Mutations in an antibody Fv against SH3 domain-binding glutamic acid-rich-like protein 3

The target was SH3 domain-binding glutamic acid-rich-like protein 3 from Neopterygii.

Target sequence: MALTIYYSSVSGSREVKQQQTEIFQYLDSMKMKYKALDIAVSNDIKQEMRQKTGNPTAMPPQIFNGEVYCGDYAIFFQALEDRKADEFFKASSSKSSTAFC

Starting Fv, numbered sequentially along each chain: VH: EVQLVESGGGLVQPGGSLRLSCVASGLDISMSAMSWVRQAPGKGLEWVSAINFIRDRIYYSDSVKGRFTISRDSSMNTLYLQMDSLRVEDTAVYFCARDQLYYNDGGDFYLLGADYWGQGTLVTVSS VL: QSVVTQPPSVSAAPGQKVTISCSGGSFGDDDNYVSWYQQLPGTAPKLLIYDNNKRFSGIPDRFSGSKSGTSATLDITGLQTGDEADYYCGTLDDSTGAPVFGGGTKLTVL

Here is the predicted structure of the unmutated complex.
């Protein structure tokens, strides 16, 4: 699939930096393909992220599979706790009325 | 605003050593993939080395492997290139660049595009 | 030698269009991405296009990129004298897994 992670290399929050790091370390440990796009160095990338989420105030990190929104860190973390990470990243099994993509 | 400023270039004899520095502002180097790219006088661009921010994976071109060492100091927001056993063919302008990151499912390190560049520092290797 | 090939030079008059090619590698694969750079005389390279066809921030829409088959192209329309520069493609060398630049193309605006 075509995972895209919008993140910020300039975070004013240690918590946000840690959350982004957890996502990247998970993807790396699972040998998953992804793009990492930094919103801090381009307003066009930030606006792309916000347009794709449909939320004009969306903040990083944001996770997509192609054009389908998978979720933010909170949704990712909950998916890991529920042992449903595969469903989270595939974005296809959330068509039932669950909280996943 | 993103700025990358290289320093440490100069004249050095063959077999000598030099350490280049690249100070970053407007981005956190610990959350960026960083590269060194060089350009010999009158020649094209040549990728030299990269370090990603995920597990600090490091890559070198074959032309410098074993002689050059890339590293970074996150507290100083600075990228380094230690160049040992320098040769005349290492003569070039050395650019620091920030790259976007891509992996494939084999864990390989791919660079999607060098979006910011420093102005370069000249390294001349001659007697 | 570069694994990917660019024509060494191209030229056209102001207001016209040029196409710069980047050939070789596995450009038909969805996993292989191309970037394009402009280097004005005496300056550092500047990113124009990333992810095959996306313009970087501040790049005018007269610059466009595409990837098809075994090649990628940079199109520049409405040529201006300030476009006179060296142009490089960047991609991945499939055989080594390492980044690689094309040999560069010198654009002359006559």
């Amino acid at each position: 699939m075509a995972l895209t992670i919008y993140y910020s290399s300039v975070s004013g929050s240690r918590e946000v930096k840690q959350q982004q790091t957890e996502i990247f370390q998970y993807l790396d440990s699972m040998k998953m393909k992804y793009k990492a796009l930094d919103i801090a160095v381009s307003n066009d990338i930030k606006q792309e992220m916000r347009q794709k989420t449909g939320n004009p105030t969306a903040m990083p990190p944001q996770i997509f599979n192609g054009e389908v929104y998978c979720g933010d860190y909170a949704i990712f973390f909950q998916a890991l706790e529920d042992r449903k990470a595969d469903e989270f990243f595939k974005a296809s099994s959330s068509k039932s009325s669950t909280a996943f993509c | 605003e993103v700025q990358l400023v290289e320093s440490g270039g100069g004249l050095v004899q063959p077999g000598g050593s030099l350490r280049l520095s690249c100070v970053a502002s407007g981005l956190d180097i610990s959350m960026s993939a960083m590269s060194w790219v060089r350009q010999a006088p009158g020649k094209g661009l040549e990728w030299v080395s990269a370090i990603n921010f995920i597990r600090d994976r490091i890559y070198y071109s074959d032309s410098v492997k074993g002689r050059f060492t890339i590293s970074r100091d996150s507290s100083m927001n600075t990228l380094y290139l230690q160049m040992d056993s320098l040769r005349v063919e290492d003569t070039a302008v050395y650019f620091c660049a920030r790259d976007q990151l891509y992996y494939n499912d084999g864990g390989d390190f791919y660079l999607l595009g060098a979006d910011y560049w420093g102005q370069g520092t000249l390294v001349t290797v001659s007697s | 030698q570069s694994v990917v090939t660019q024509p060494p030079s191209v030229s056209a008059a102001p207001g016209q269009k040029v196409t710069i090619s980047c050939s070789g590698g596995s450009f038909g694969d969805d996993d292989n991405y191309v970037s394009w750079y402009q280097q004005l005389p005496g300056t550092a390279p500047k990113l124009l296009i990333y992810d095959n066809n996306k313009r970087f921030s501040g790049i005018p829409d007269r610059f466009s990129g595409s990837k098809s088959g075994t090649s990628a192209t940079l199109d520049i329309t409405g040529l201006q004298t300030g476009d006179e520069a060296d142009y490089y493609c960047g991609t991945l060398d499939d055989s080594t897994g390492a980044p690689v630049f094309g040999g560069g193309t010198k654009l002359t605006v006559l």

All structures and binding effects described here were predicted by computation, and none was measured.

The first candidate carried heavy-chain Y110N, in CDR-H3, and its predicted effect was about neutral. Neither tyrosine nor asparagine held a steady contact with the target. Elsewhere, heavy-chain R98 lost its hydrogen bond to target Y7 and heavy-chain N104 its packing against target K33, at no evident net cost. The starting design remained the parent, the best design so far and the basis for further mutation.

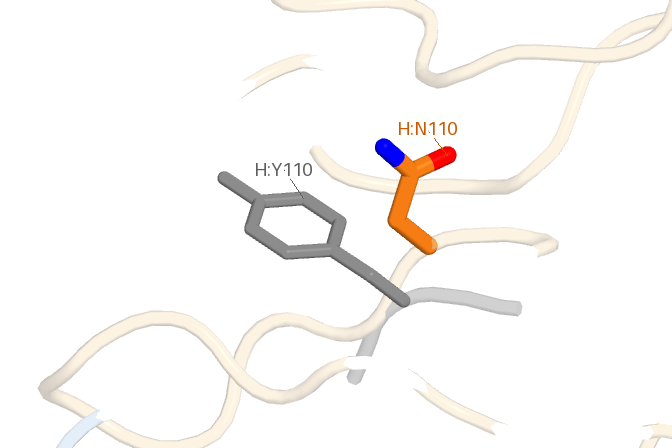
Heavy-chain Y110N, with the old side chain gray and the new one orange; target residues, blue in close-ups, are too distant to appear here. Dashes in these pictures mark polar contacts in a single prediction; some don't hold up in repeat predictions, and the text doesn't count them.

Heavy-chain M31I, R55D and F109N together came out far behind in the prediction. In the parent, M31 of CDR-H1 lay against target Y7, S9, K17 and F24, R55 of CDR-H2 formed a salt bridge with target D28, and F109 had no lasting contact. The candidate could not be placed reliably on the target. An aspartate facing target D28 might have been repelled, and branched isoleucine might have fitted less well than flexible methionine, but the effects could not be separated.

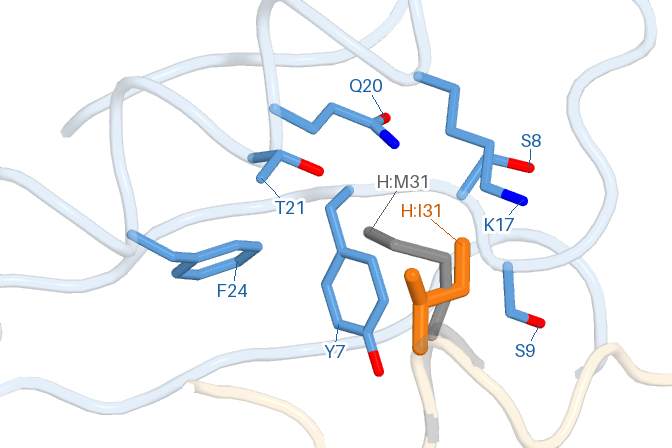
Heavy-chain M31I among target residues including Y7, S9, K17 and F24.

The combination of heavy-chain M31V, R98H and L112Y was expected to hurt greatly. It altered the methionine's packing around target Y7, the arginine's salt bridge to target D38 and hydrogen bond to Y7, and the leucine's contact with target K35. No dependable binding geometry emerged. Histidine, shorter and mostly uncharged, was a poor stand-in for arginine, although any of the three mutations could have contributed.

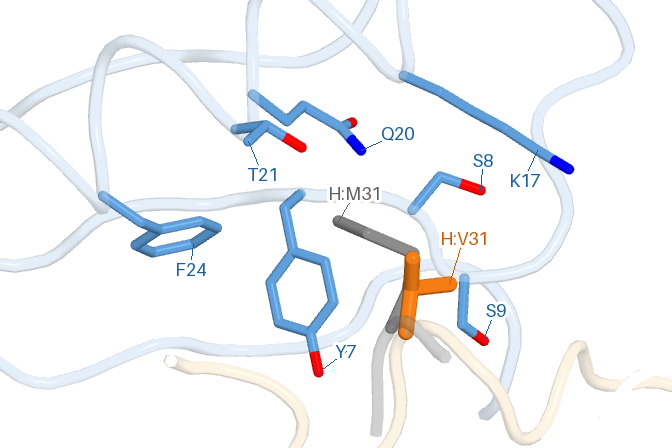
Heavy-chain M31V with target Y7, S9, K17, F24 and their neighbours.

With heavy-chain D105S and L111T, both in CDR-H3, the predicted effect was positive. Serine rested against target K33 as aspartate had, and position 111 made no steady contact in either form. Heavy-chain N104 and light-chain D31 actually stopped packing against target K33, so the contacts did not explain the gain or show which mutation supplied it. Both passed into the new parent.

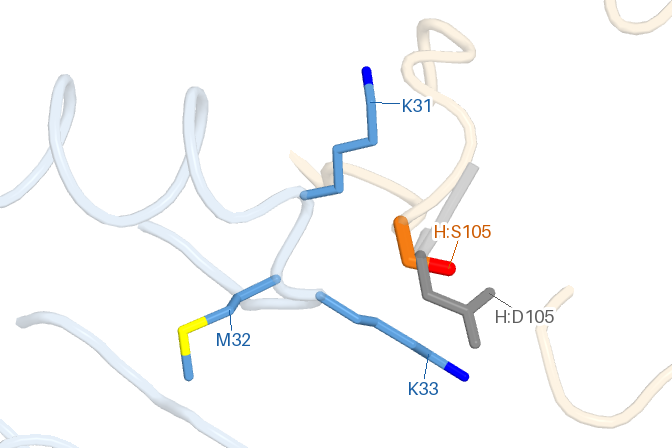
Heavy-chain D105S beside target K31, M32 and K33.

Heavy-chain Y102D came out far behind this parent in the prediction. The tyrosine had lain against Y34 and K35 on a target strand, whereas aspartate only grazed them, and renewed packing of heavy-chain N104 against target K33 did not compensate. An acid near a lysine can look attractive, but this site apparently depended on the broad surface of the ring.

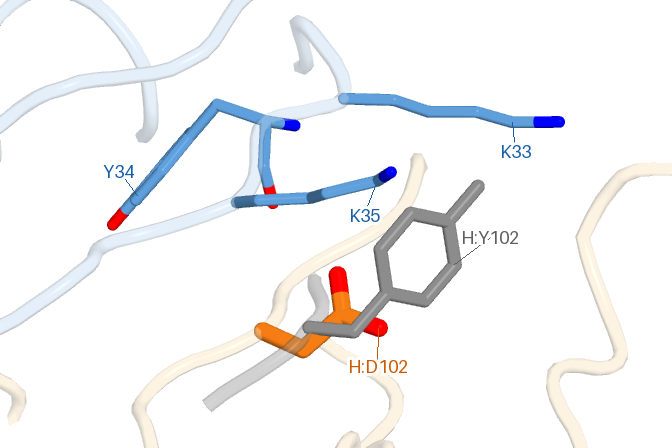
Heavy-chain Y102D alongside target K33, Y34 and K35.

The predicted effect of heavy-chain L112S was negative. Leucine had packed against target K35, and the small, polar serine kept no regular contact. Light-chain D51 gained packing against that lysine, but the like-charged light-chain K54 also drew near it, and heavy-chain R55 lost packing against target D28. Lysine has a long hydrocarbon stem, which the leucine had probably helped to cover.

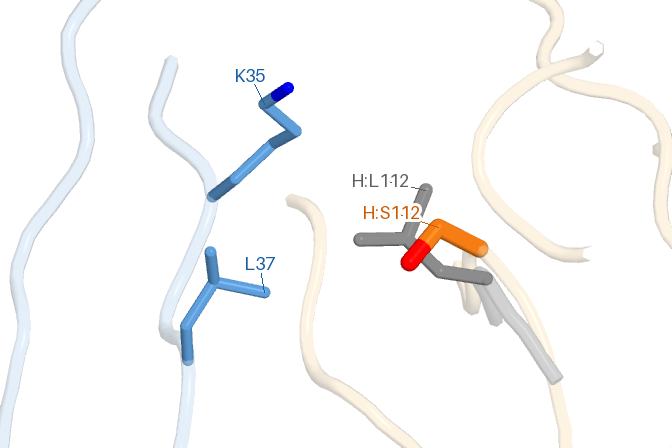
Heavy-chain L112S near target K35 and L37.

Heavy-chain R98T was expected to hurt severely. From the base of CDR-H3, the arginine had touched target D38 and V41 and formed a salt bridge with D38. With threonine, the position of the Fv became uncertain. Since this mutation came alone, it pointed directly to the arginine, whose reach and positive charge probably anchored the complex.

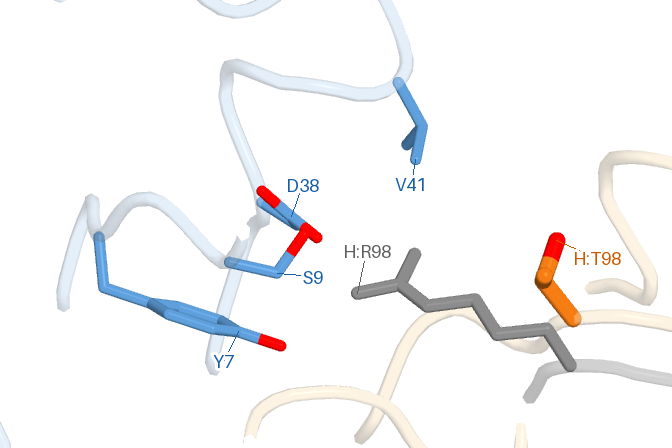
Heavy-chain R98T with target Y7, S9, D38 and V41.

For heavy-chain T111Y, the predicted effect was strongly negative. Neither residue engaged the target steadily, so the contacts offered no explanation. Leucine and threonine had both been accommodated here, and the larger ring may have disturbed the shape of CDR-H3.

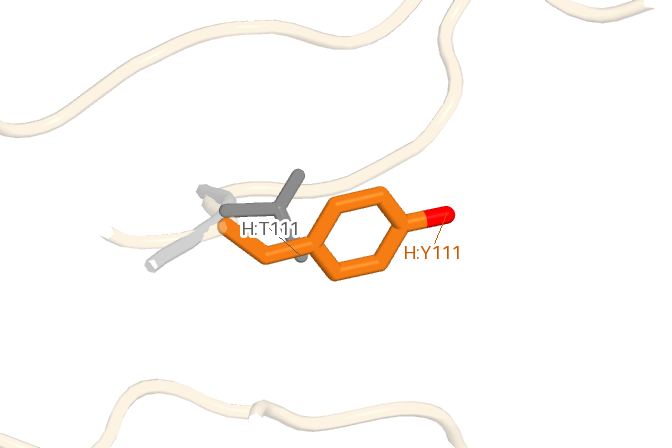
Heavy-chain T111Y, with no target residue near enough to be drawn.

The candidate bearing heavy-chain I54Y, in CDR-H2, came out behind in the prediction. Isoleucine had fitted against F24 and D28 of a target helix and Y34 of the nearby strand. Tyrosine kept the helix contacts and added a hydrogen bond to target D28, but no longer packed against Y34. A compact nonpolar fit seemed to be worth more than the extra bond.

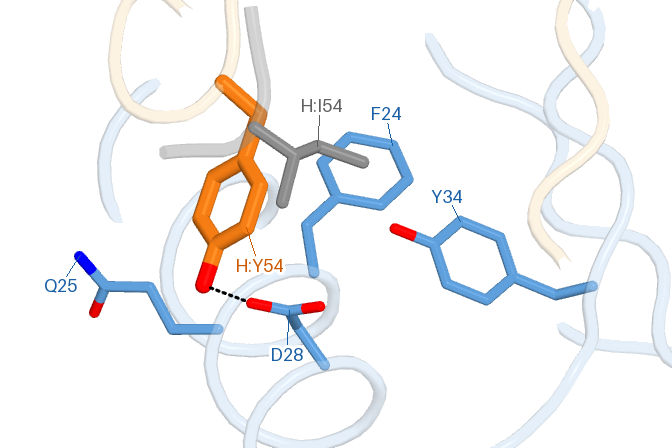
Heavy-chain I54Y among target F24, Q25, D28 and Y34.

Heavy-chain L27Y and M31P, combined with light-chain K54R, had a large negative predicted effect. Position 27 still only brushed target S9 and V10, and the arginine preserved the salt bridge to target E48. Proline, however, lost the methionine's backbone hydrogen bond to target Y7 and its packing against Y7, S9 and K17. Heavy-chain S30 and F53 also let go of target K17 and F24, respectively, while target V41 exchanged heavy-chain V2 for heavy-chain D115 and light-chain F56. Distortion of CDR-H1 by the rigid proline was a plausible cause, though it was not tested alone.

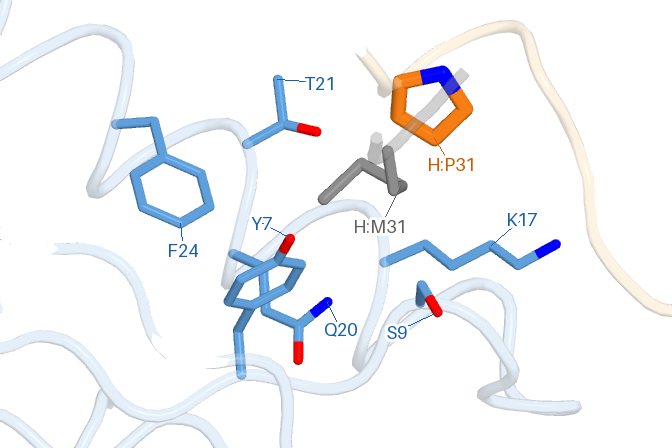
Heavy-chain M31P facing target residues including Y7, S9, K17 and F24.

Together, heavy-chain Q100F and Y103F were expected to hurt. Glutamine had lightly touched target L37 and I45, and phenylalanine found no steady partner in its place. At position 103, both the ring packing and the backbone hydrogen bond with target Y34 survived. Elsewhere, light-chain K54 approached the like charge of target K35, and heavy-chain R55 lost packing against target D28. Each mutation removed a polar group, and either loss might have mattered.

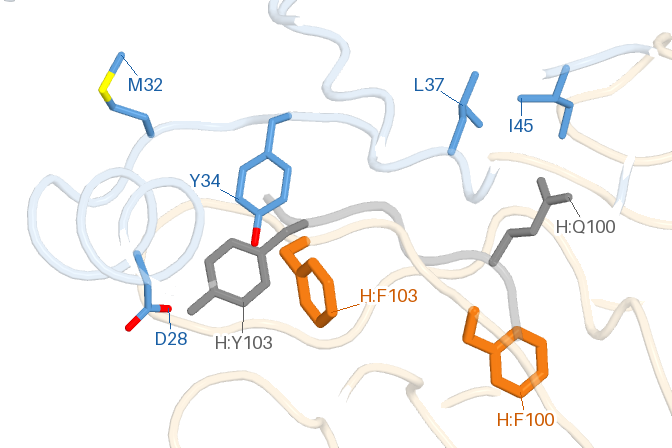
Heavy-chain Y103F and Q100F with target D28, M32, Y34, L37 and I45.

Heavy-chain Y110N, tried again on the parent containing S105 and T111, came out ahead in the prediction. The position still had no steady target contact, but packing appeared between heavy-chain L27 and target V41, light-chain D31 and target K33, and light-chain D51 and target K35. The mutation had been neutral in the starting design, so its benefit appeared to be indirect and dependent on the surrounding loop. It was carried forward.

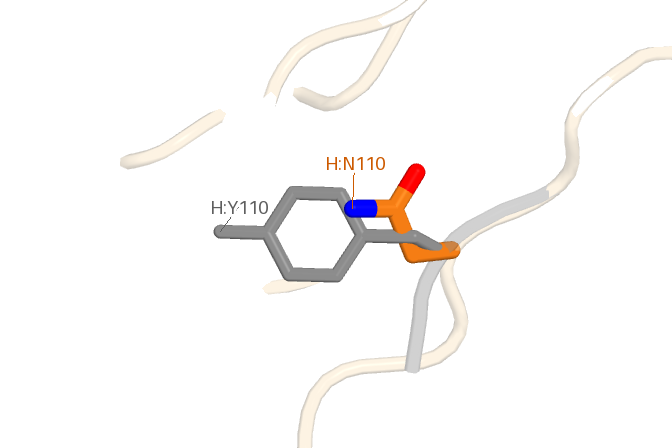
Heavy-chain Y110N, with no target residue close enough to show.

Heavy-chain L27K, in CDR-H1, was expected to hurt the new parent considerably. Lysine gave up the leucine's contact with target V41, instead lying against target V10 and hydrogen bonding to the backbone of A40. Heavy-chain Q100 and D115 and light-chain F56 moved onto V41 as heavy-chain V2 left it. Heavy-chain S30 lost its hydrogen bond to target K17, and heavy-chain I54 its packing against target D28. Such scattered changes suggested that the Fv had shifted into a poorer fit.

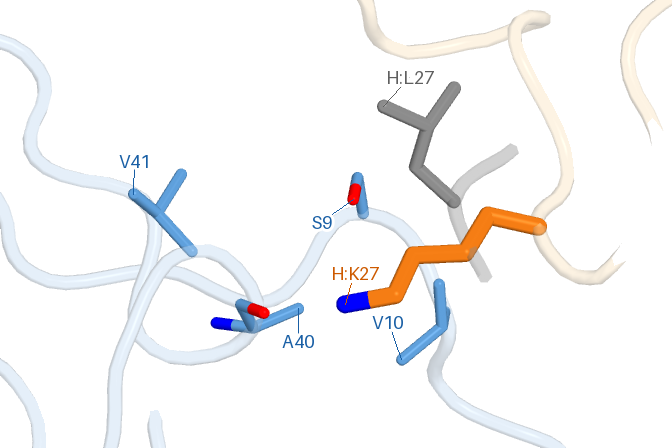
Heavy-chain L27K near target S9, V10, A40 and V41.

At the same position, heavy-chain L27R came out behind in the prediction. Arginine hydrogen bonded to target S9 and lay against V10 and A40. Target V41 again lost heavy-chain residues 2 and 27 and gained heavy-chain D115 and light-chain F56, while heavy-chain Y103 lost packing against target D28. With both long, positive side chains, the new contacts seemed a poor exchange for leucine's nonpolar fit.

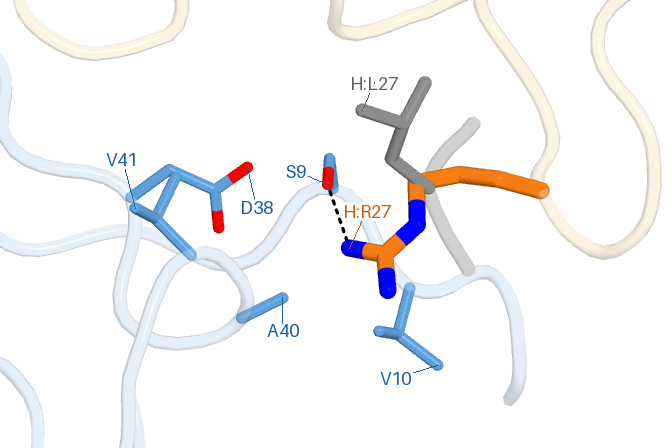
Heavy-chain L27R with target S9, V10, D38, A40 and V41.

For heavy-chain R55Y and Y116D with light-chain D31T, the predicted effect was negative. Tyrosine at 55 still touched target D28 but could not form the salt bridge. Aspartate at 116 lost the packing and hydrogen bond with target V41, and threonine at 31 lost the salt bridge to target K33. Heavy-chain L27 also parted from target V41 and heavy-chain Y103 from target D28, although heavy-chain D115 and light-chain F56 reached V41. Every mutation removed an interaction, so none could be singled out.

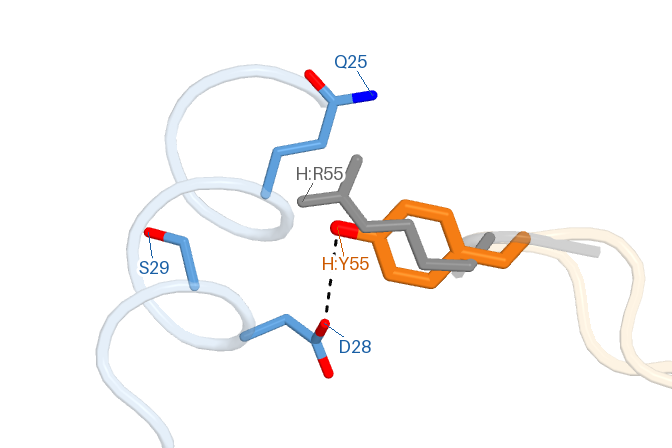
Heavy-chain R55Y beside target Q25, D28 and S29.

Light-chain Y33K, L92Y and A98S were jointly expected to help. The lysine replaced tyrosine's packing against target K35 with a nearby like charge, ordinarily unfavorable, and the two CDR-L3 positions had no steady target contact before or after. Heavy-chain R55 gained a hydrogen bond to target S29, while light-chain D31 lost packing against target K33. These contacts did not clearly account for the gain, and no one mutation could be credited. All three entered the parent.

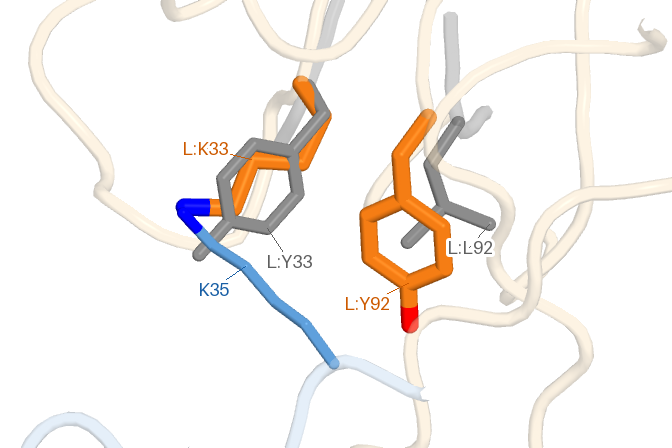
Light-chain Y33K and L92Y with target K35.

Heavy-chain S32W paired with light-chain S57Y came out far behind in the prediction. The heavy-chain serine had skimmed target Y7 and S9, and the light-chain serine target S42 and D44. With both enlarged, no reliable arrangement of the complex was found. One or both sites probably lacked room for an aromatic ring.

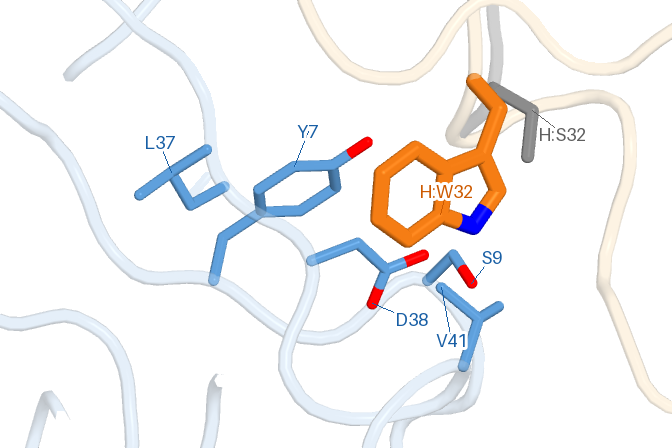
Heavy-chain S32W, laid onto the parent's pose, with target Y7, S9, L37, D38 and V41.

The best design overall therefore carried heavy-chain D105S, Y110N and L111T and light-chain Y33K, L92Y and A98S. It came out far ahead of the starting design in the prediction, and its interface was modelled with confidence.

Final Fv: VH: EVQLVESGGGLVQPGGSLRLSCVASGLDISMSAMSWVRQAPGKGLEWVSAINFIRDRIYYSDSVKGRFTISRDSSMNTLYLQMDSLRVEDTAVYFCARDQLYYNSGGDFNTLGADYWGQGTLVTVSS VL: QSVVTQPPSVSAAPGQKVTISCSGGSFGDDDNKVSWYQQLPGTAPKLLIYDNNKRFSGIPDRFSGSKSGTSATLDITGLQTGDEADYYCGTYDDSTGSPVFGGGTKLTVL

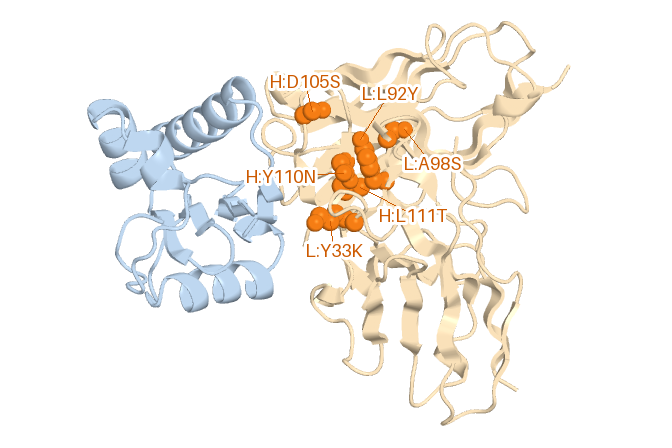
The whole final complex, with the target pale blue, the binder pale orange and the side chains that differ from the start as orange spheres.

The predictions favored a binder that laid CDR-H3 along the target strand, with heavy-chain L101 and Y103 forming backbone hydrogen bonds to target A36 and Y34. Single mutations supported a long positive side chain at heavy-chain 98 for target D38, an aromatic ring at 102 for target Y34 and K35, and a nonpolar residue at 112 for K35. They also favored aliphatic residues at heavy-chain 54, against target F24, and at heavy-chain 27, which joined heavy-chain V2 and Y116 around target V41.

Combined mutations gave less direct support for heavy-chain M31 against target Y7, S9 and K17, and for salt bridges from heavy-chain R55 to target D28 and light-chain D31 to target K33. The best design also retained the charge pairs of heavy-chain D28 and R57 with target K17 and D28, and of light-chain D51 and K54 with target K35 and E48, respectively.

The predictions disfavored shortening heavy-chain R98, putting charged or small polar residues at the heavy-chain packing sites 27, 102 and 112, and trading a nonpolar fit for a hydrogen bond. Candidates with proline at heavy-chain 31 or a large ring at heavy-chain 32 or 111 also fared poorly. The predicted gains came from keeping the central contacts and adjusting the periphery, in CDR-H3 and the light-chain loops, where a mutation's value could depend on its neighbours.